The target is a phage tail protein from Pseudomonadota, or possibly one domain of it: MQVTGRVFITVKGQRLRSKEGAKLRNFGEVERTGVEADTGVAGYKEATRIPEIECTLIHASDTSLSDLLNIKSENISFDTDTGRSYVLRGAWCTGAFELASGELNVKFQGMKCEEA

The starting binder is an antibody Fv: VH: QVQLVQSGAEVKKPGASVKVSCKASGYTFNAIGNSWVRQAPGQGIEWMGWINLYEGNTNYAQKVQGRVTMTTDRSTSTAYMDLRSLRSDDTAVYYCAREFYEETPDPYDSETEMVWGQGTTVTVSS VL: DVVMTQSPLSLPVTLGQPASISCRSSQSLDGILGFKYLNWFQQRPGQSPRRLIYKASNRDSGVPDRFSGSGSGTDFTLKISRVEAEDVGFYYCMQEIYNPDTFGGGTKVEIK

The predicted pose of the binder on its target:
């Protein structure tokens, strides 16, 4: 899901400074234990796409972002300006890169995503 | 209750490798990450690294970078730590610790349960 | 790497009395998210470590309420309000905001 309006990214009540255009992908996906890797041999294949938040964070040049980059299991909310709220549960940071000075593009993936 | 069971004690010579396993009992689809630490005799705890159990991405302590590989087998709920080019100062008890996501009534609270293995003694001597 | 310095290294305590352990980090453990990424672990003789406190002040499941954590920035404290015999062992602080995670050197708690 992509949102064209203002979106707020929050971790346990702490709102992140983010730019417009944050994205929530693969909403409602659940990964199941026992999914077999595809090796050309028949087996269970319940490939589900991992729910993901991608956003661009605004930060001061001297601000440490290590806690965001080292997130291993945190709930992250994705709140739209239309009043809809989504929670990425048990989230971890999967990647980040600096787009410009003070602007960090970051991806979070999690165990599941649900509408709050 | 999830329990982590580690492989048995190992005696190795310098230059050899050791692979320690850490298997969770039961169904563990809520496992997020597995850490490895070690404790040399009479010493404190030293973090060795961490592996994400979904993506397989890893972070290693600089002291062991280049000599350690952490892997997972999700079908058996087992994490592995392979430490190569062993030295006498690698003699330690090696512990695995695994974090499991715990759902709470408040969707903005996140909790994890941390479970520890029993330890694996690795002795490196000539 | 972030250096974690504990004091004291050895803490003889009297049963029923309070005890306090300090942990100092070489960098602030406060994150942009407002959490304080300091954990406390207990290791009883001959046992695996056990997490007591996470994010500086939150007790882990099953941890008695006589244990409490506090602090921010670079200075953190673990307190035991009334020491019991089962509290004997080693206590470690650990930071998890910076790669790699690092532990303090440990504090031995023993009954005098």
């Amino acid at each position: 899901m992509q949102v064209t309006g203002r979106v707020f990214i929050t971790v346990k009540g702490q709102r992140l400074r983010s730019k417009e255009g944050a994205k929530l992908r693969n909403f409602g996906e659940v990964e199941r234990t026992g999914v077999e890797a595809d090796t050309g041999v028949a087996g269970y294949k319940e490939a589900t796409r991992i729910p993901e938040i991608e956003c661009t964070l605004i930060h001061a040049s001297d601000t440490s972002l290590s806690d965001l980059l080292n997130i291993k299991s945190e709930n992250i909310s994705f709140d739209t300006d239309t009043g809809r709220s989504y929670v990425l549960r048990g989230a971890w940071c999967t990647g980040a890169f600096e787009l410009a000075s003070g602007e960090l593009n970051v991806k979070f993936q999690g165990m599941k995503c649900e509408e709050a | 209750q999830v329990q982590l069971v580690q492989s048995g004690a190992e005696v190795k010579k310098p230059g050899a490798s050791v692979k320690v396993s850490c298997k969770a009992s039961g169904y563990t689809f809520n496992a997020i990450g597995n850490s490895w630490v070690r404790q040399a005799p009479g010493q404190g705890i030293e973090w060795m690294g961490w592996i994400n159990l979904y993506e397989g991405n890893t972070n290693y302590a600089q002291k062991v970078q280049g000599r350690v590989t952490m892997t997972t087998d999700r079908s058996t709920s087992t994490a592995y730590m392979d430490l190569r080019s062993l030295r006498s100062d690698d003699t330690a008890v090696y512990y695995c610790a695994r974090e499991f996501y715990e759902e709470t009534p408040d969707p903005y609270d996140s909790e994890t349960e941390m479970v520890w293995g029993q330890g694996t003694t690795v002795t490196v001597s000539s | 790497d972030v250096v974690m310095t504990q004091s004291p290294l050895s803490l003889p305590v009297t049963l029923g009395q309070p005890a306090s352990i300090s942990c100092r980090s070489s960098q602030s453990l406060d994150g942009i998210l407002g959490f304080k990424y300091l954990n406390w672990f207990q290791q009883r003789p001959g046992q695996s470590p056990r997490r007591l406190i996470y994010k500086a002040s939150n007790r882990d499941s099953g941890v008695p309420d006589r244990f409490s954590g506090s602090g921010s920035g670079t200075d953190f404290t673990l307190k035991i309000s009334r020491v019991e015999a089962e509290d004997v062992g080693f206590y470690y602080c650990m930071q998890e905001i910076y790669n790699p995670d690092t532990f303090g050197g440990g504090t031995k708690v023993e009954i005098k």

Binder residues carry H: for the heavy chain or L: for the light chain, and are numbered sequentially along each rather than by an antibody scheme. Residues without a prefix are the target's. All structures and binding effects here come from computation, not experiment.

At one end of the site, CDR-L1 sets L:Leu33 among Val11, Leu16, Leu68 and Ile71, while the loop's backbone hydrogen-bonds to Asp67. In the middle, Lys72 meets H:Trp50 and L:Asp101, and Glu74 pairs with L:Lys55. Beyond them, the heavy chain covers Trp92 and Met111, and CDR-H3 makes backbone hydrogen bonds to Asn75 and salt bridges from H:Glu103 to Arg89 and Lys112.

The first variant changes H:Glu55 to Thr and H:Tyr101 to Phe, and is expected to reduce affinity relative to the start. H:Glu55 originally hydrogen-bonds to Thr94, while H:Tyr101 lies against Arg89, Gly90 and Met111 and hydrogen-bonds to the arginine. Threonine has less reach and phenylalanine lacks the hydroxyl, so either might cost a polar contact, but the variant cannot be placed reliably enough to tell. The starting design remains the current lead.

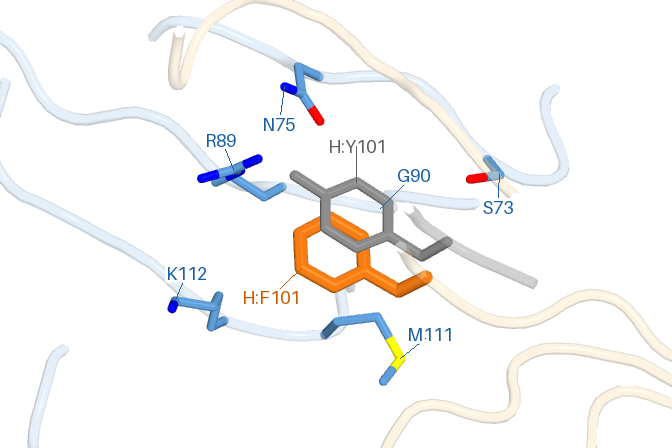
H:Tyr101 to Phe beside Arg89, Gly90 and Met111, with the old side chain gray, the new one orange and target residues blue. Throughout, dashed lines are the polar contacts of just the one model drawn; the description keeps to bonds found in a majority of the models.

Changing H:Tyr108 to Pro makes the antibody less likely to bind, by the model. This CDR-H3 tyrosine rests on the strand residues Ser77 and Val87, and its two neighbours hold Asn75 through their backbones. No dependable pose emerges with proline, which plausibly both removes the ring's packing and constrains that stretch of backbone.

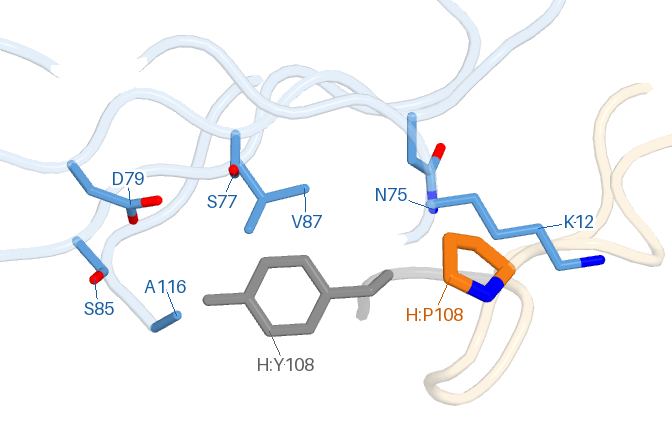
H:Tyr108 to Pro, overlaid on the earlier pose near Asn75, Ser77 and Val87.

The pairing of H:Tyr54 to Phe with L:Leu33 to Arg is predicted to be damaging. H:Tyr54 covers Trp92 and Met111, which phenylalanine should also manage. Arginine, however, brings a charge to the hydrophobic cluster around Val11 and Leu68. That makes it the likelier culprit, although the replacements are not separated and the new binding geometry is uncertain.

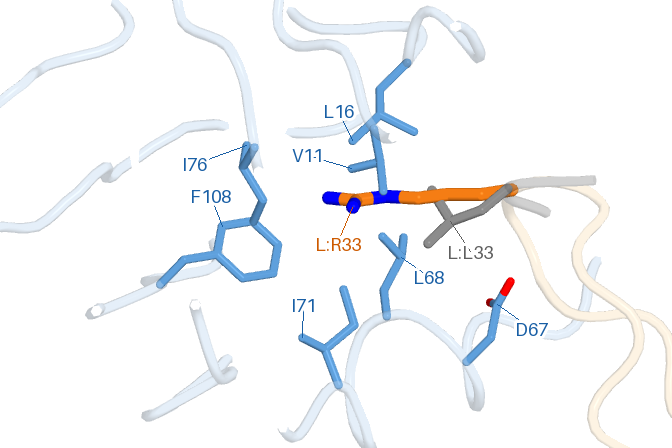
L:Leu33 to Arg, overlaid on the earlier pose among Val11, Leu16, Leu68 and Ile71.

A variant with H:Tyr27 to Asn and H:Tyr54 to Ala is also expected to reduce affinity. H:Tyr27 has no lasting contact with the target, though it may support CDR-H1. Alanine at H:54 is probably too short to span Trp92 and Met111. With no trustworthy complex to inspect, either explanation is possible.

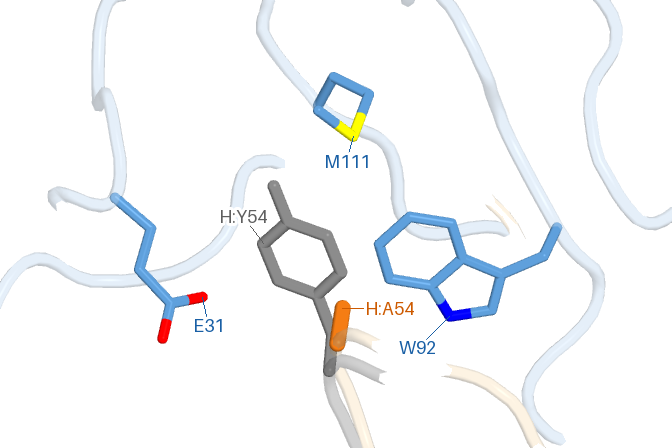
H:Tyr54 to Ala, overlaid on the earlier pose near Glu31, Trp92 and Met111.

On its own, L:Asn99 to Glu is predicted to be damaging. This CDR-L3 asparagine only grazes Asn70, and the glutamate variant has no settled pose, so the contacts do not explain the loss. An extra negative charge near L:Glu96 and L:Asp101 is one possible cause.

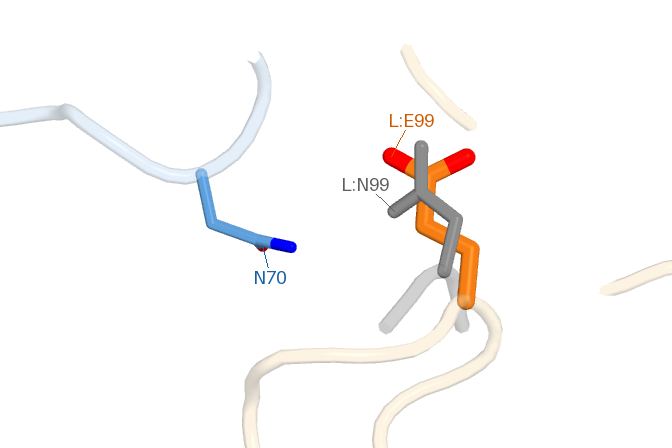
L:Asn99 to Glu next to Asn70.

Together, H:Tyr108 to Phe and L:Ala56 to Val are expected to enhance affinity, and this variant becomes the current lead. Where tyrosine rested on Ser77 and Val87, phenylalanine just brushes Asn75 and Ser77, and L:56 makes no steady contact in either form. The gains appear in CDR-H2, where H:Asn52 meets Trp92, H:Tyr54 reaches Ile50 and H:Glu55 lies against Gln109. Meanwhile H:Glu55 loses its hydrogen bond to Thr94, and H:Ser110 loses its bond to Glu74 and its packing against Asn75. The interface seems to resettle, and neither replacement can be credited alone.

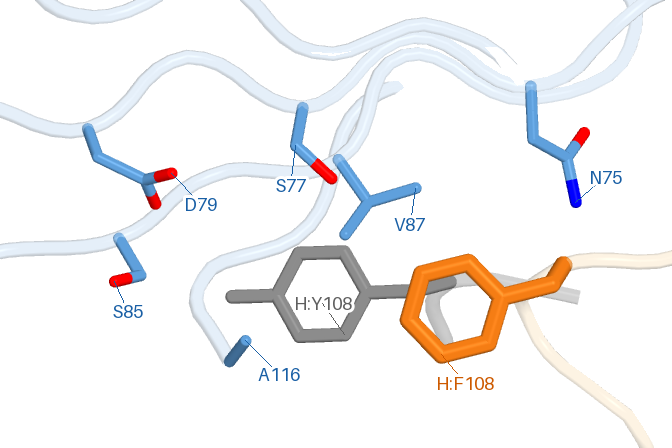
H:Tyr108 to Phe near Asn75, Ser77 and Val87.

With L:Gly31 to Asn, the new lead becomes far less likely to bind, by the model. Glycine hardly touches Asp67, but it directly precedes L:Ile32 and L:Leu33, whose backbones bond to that aspartate. The variant finds no convincing placement. A side chain here may crowd the helix or disfavor a turn that glycine makes easily.

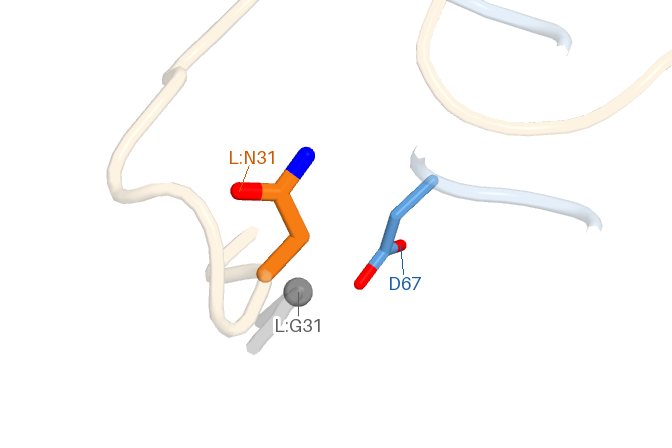
L:Gly31 to Asn beside Asp67.

Combining H:Trp50 to Gln with H:Ser110 to Gln is predicted to be severely damaging. In the lead, the tryptophan packs against Lys72, while the serine hydrogen-bonds to Ser73 and touches Glu74. Neither glutamine can be located with confidence. The first would remove a broad surface for the lysine to lie on, and the second may be too long for serine's niche.

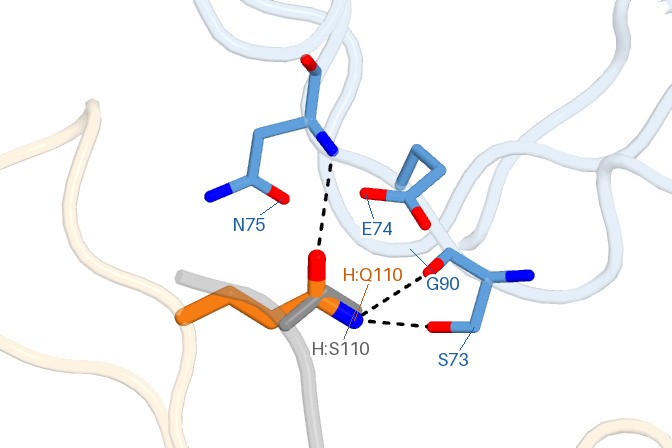
H:Ser110 to Gln near Ser73, Glu74 and Asn75.

In CDR-H1, H:Gly26 to Asn with H:Phe29 to Arg is predicted to be tolerated, without a gain, and is not carried forward. H:26 stays out of steady contact. The phenylalanine skims Thr33, Gly34 and Met111, and the arginine skims only Met111. Added packing of H:Glu55 on Thr94 and L:Tyr37 on Glu74 makes no evident difference. Both replaced positions appear peripheral to binding.

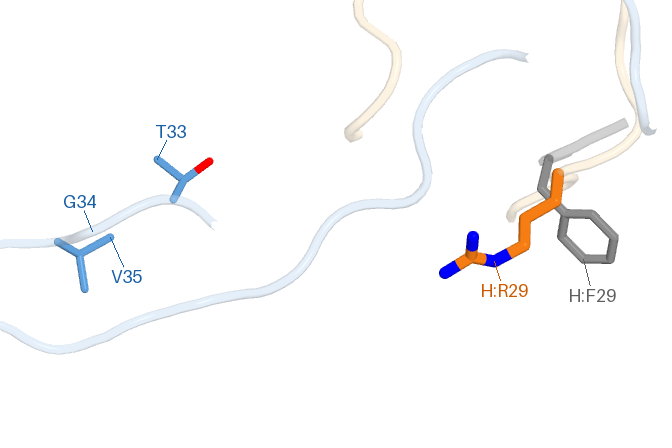
H:Phe29 to Arg near Thr33, Gly34 and Val35.

The variant carrying H:Tyr101 to Trp and H:Ser110 to Ala is about as likely to bind as the current lead, by the model, so the lead stands. Tryptophan keeps the contacts with Arg89, Gly90 and Met111 and extends to Lys112. Alanine still touches Glu74, as L:Tyr37 now does, but gives up the hydrogen bonds to Ser73. A gain may offset a loss, or both may be small. At least in this combination, the serine hydroxyl is dispensable.

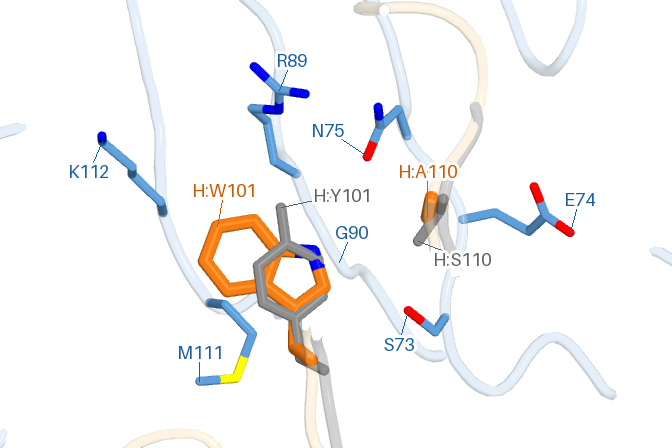
H:Tyr101 to Trp and H:Ser110 to Ala with Ser73, Glu74, Arg89, Met111 and Lys112.

Introducing H:Asn30 to Val and L:Gly31 to His is expected to reduce affinity sharply. The original residues make only glancing contact, with Met111 and Asp67 respectively, and the variant's position on the target is unresolved. Since asparagine alone at L:31 has a similar effect, losing the glycine is the natural suspect, though valine may contribute.

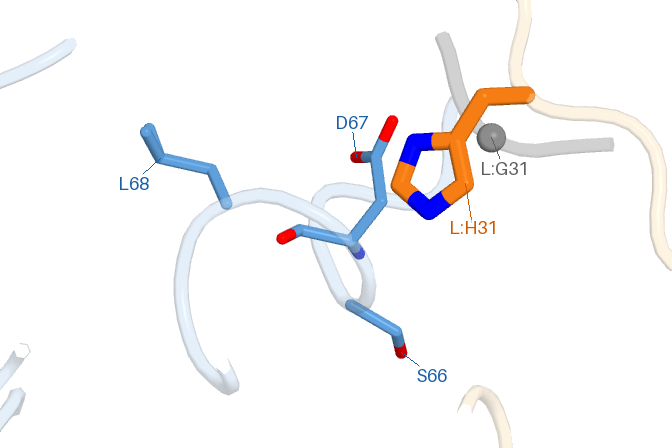
L:Gly31 to His, overlaid on the earlier pose beside Ser66, Asp67 and Leu68.

H:Asn57 to Asp with L:Asp101 to Tyr is expected to leave affinity about unchanged, and neither is kept. H:57 goes from lightly touching Cys93 and Thr94 to lightly touching Thr94 alone. At L:101, the salt bridge to Lys72 gives way to a hydrogen bond and packing against the same lysine. L:Glu96 also loses its salt bridge to Lys72, L:Ile32 leaves Leu65 and L:Tyr98 leaves Ser66, while L:Tyr37 gains Asn70. Lys72 apparently accepts a polar aromatic partner in place of a charged one.

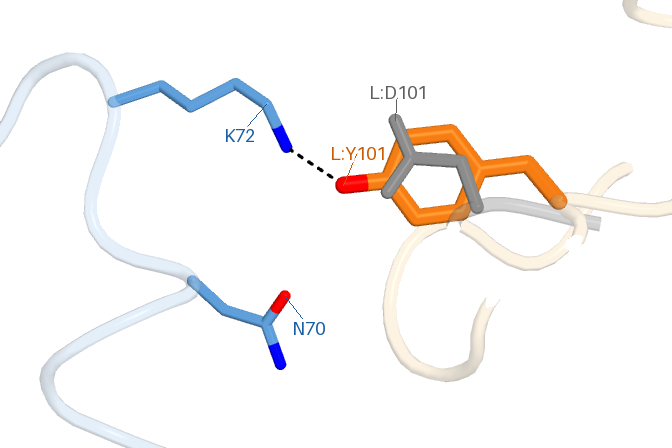
L:Asp101 to Tyr near Asn70 and Lys72.

The light-chain pair L:Lys36 to Ser and L:Ile97 to Thr is predicted to be advantageous, and both enter the current lead. Threonine preserves isoleucine's packing against Asp67 and backbone hydrogen bond to Asn70, and adds a backbone bond to Ser66. L:36 has no steady contact before or after, but nearby L:Tyr37 takes over from L:Phe35 against Glu74, and L:Ile32 leaves Thr63. A smaller, more polar residue at L:97 may sit better against this polar helix face, though the serine could equally act by adjusting CDR-L1.

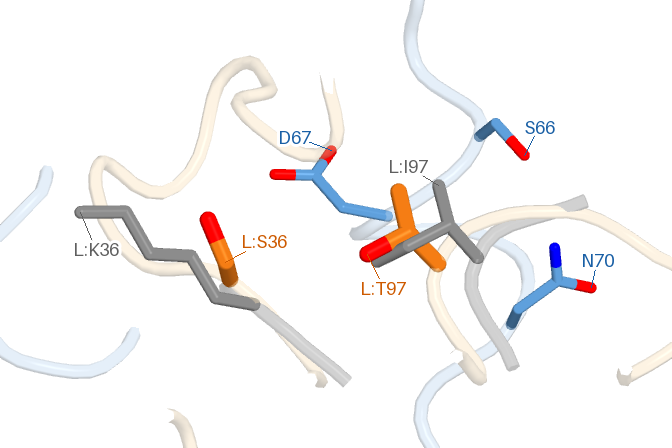
L:Ile97 to Thr and L:Lys36 to Ser with Ser66, Asp67 and Asn70.

By the model, H:Trp50 to Asp leaves the antibody much less likely to bind. An acid might seem a good partner for Lys72, but no credible complex results. Aspartate is short and cannot reproduce the indole's packing against the lysine. Taken with the earlier glutamine variant, this suggests that the position needs a large ring, perhaps also to support the surrounding loops.

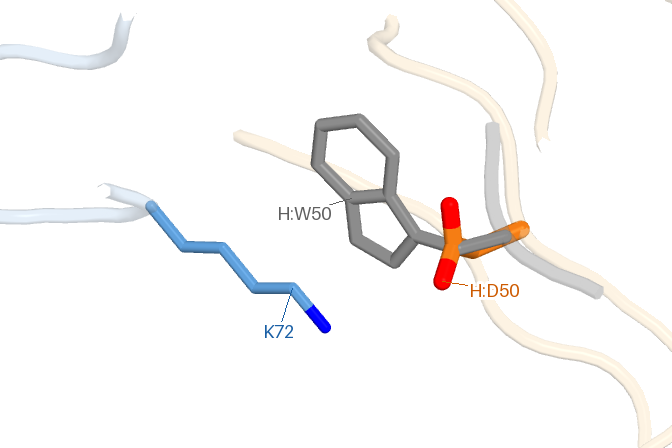
H:Trp50 to Asp beside Lys72.

The single replacement H:Tyr54 to Gln is expected to enhance affinity and joins the current lead. Glutamine still lies against Trp92 and Met111, so that contact needs no aromatic ring. Next door, H:Glu55 now hydrogen-bonds to Trp92 and Thr94. L:Tyr37 also gains Ile71, while H:Ile32 loses its packing against Trp92 and Met111. The slimmer, flexible side chain plausibly keeps the reach that alanine lacks while letting its neighbour find better geometry.

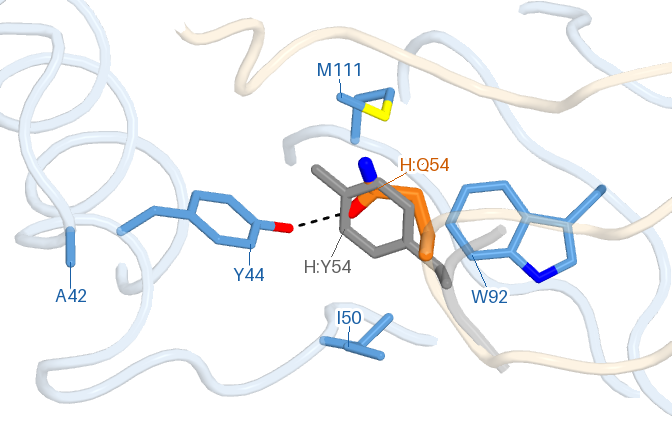
H:Tyr54 to Gln near Ile50, Trp92 and Met111.

Reversing a CDR-H3 charge, H:Glu111 to Lys, is predicted to be strongly damaging. Neither side chain makes steady contact with the target. Yet H:Glu103 loses its packing and salt bridge with Arg89, and H:Phe108 loses the contact it has by now made with Lys12, with only H:Ile32 regaining Met111. The effect looks indirect: the glutamate may help shape the loop, or keep it suitably negative for these basic target residues.

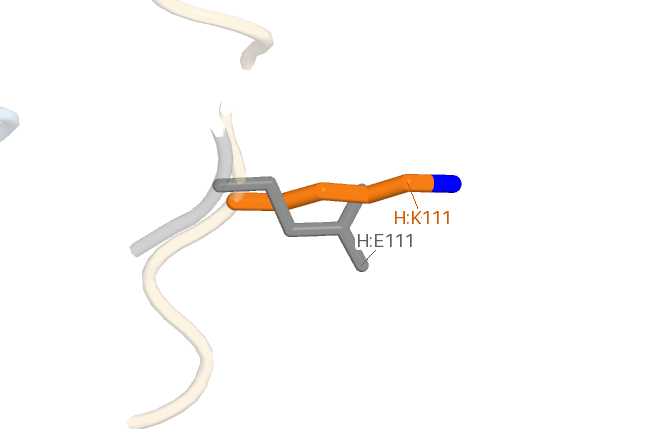
H:Glu111 to Lys, with no target residue close enough to be drawn.

The best design overall carries H:Tyr54 to Gln, H:Tyr108 to Phe, L:Lys36 to Ser, L:Ala56 to Val and L:Ile97 to Thr. By the model it is far more likely to bind than the start, although its interface is predicted with only moderate confidence.

Its sequence is: VH: QVQLVQSGAEVKKPGASVKVSCKASGYTFNAIGNSWVRQAPGQGIEWMGWINLQEGNTNYAQKVQGRVTMTTDRSTSTAYMDLRSLRSDDTAVYYCAREFYEETPDPFDSETEMVWGQGTTVTVSS VL: DVVMTQSPLSLPVTLGQPASISCRSSQSLDGILGFSYLNWFQQRPGQSPRRLIYKVSNRDSGVPDRFSGSGSGTDFTLKISRVEAEDVGFYYCMQETYNPDTFGGGTKVEIK

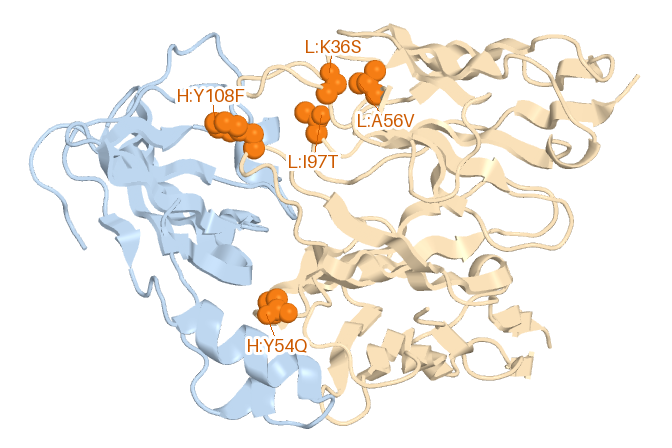
The whole final complex, with the target pale blue, the binder pale orange and the side chains that differ from the start as orange spheres.

For this target, the predictions favor a light chain that fits closely against the helix around Asp67. That means glycine at L:31, hydrophobic residues at L:32 and L:33 for Val11, Leu65 and Leu68, and backbone hydrogen bonds to Ser66, Asp67 and Asn70, with threonine a good fit at L:97. In the middle, they favor tryptophan at H:50 against Lys72, an acid or tyrosine at L:101, and a small residue at H:110, while L:Lys55 and L:Tyr37 attend to Glu74.

Over Trp92 and Met111, they favor glutamine at H:54 beside a hydrogen-bonding H:Glu55, with tyrosine or tryptophan at H:101. CDR-H3 does best in the models when it stays acidic toward Lys12, Arg89 and Lys112 and keeps its backbone on Asn75. The changes to avoid are a larger residue at L:31, a small polar one at H:50, proline at H:108, lysine at H:111, glutamate at L:99 and, less certainly, a charge at L:33. Several of these positions scarcely touch the target, so a lack of contacts does not make a residue safe to replace.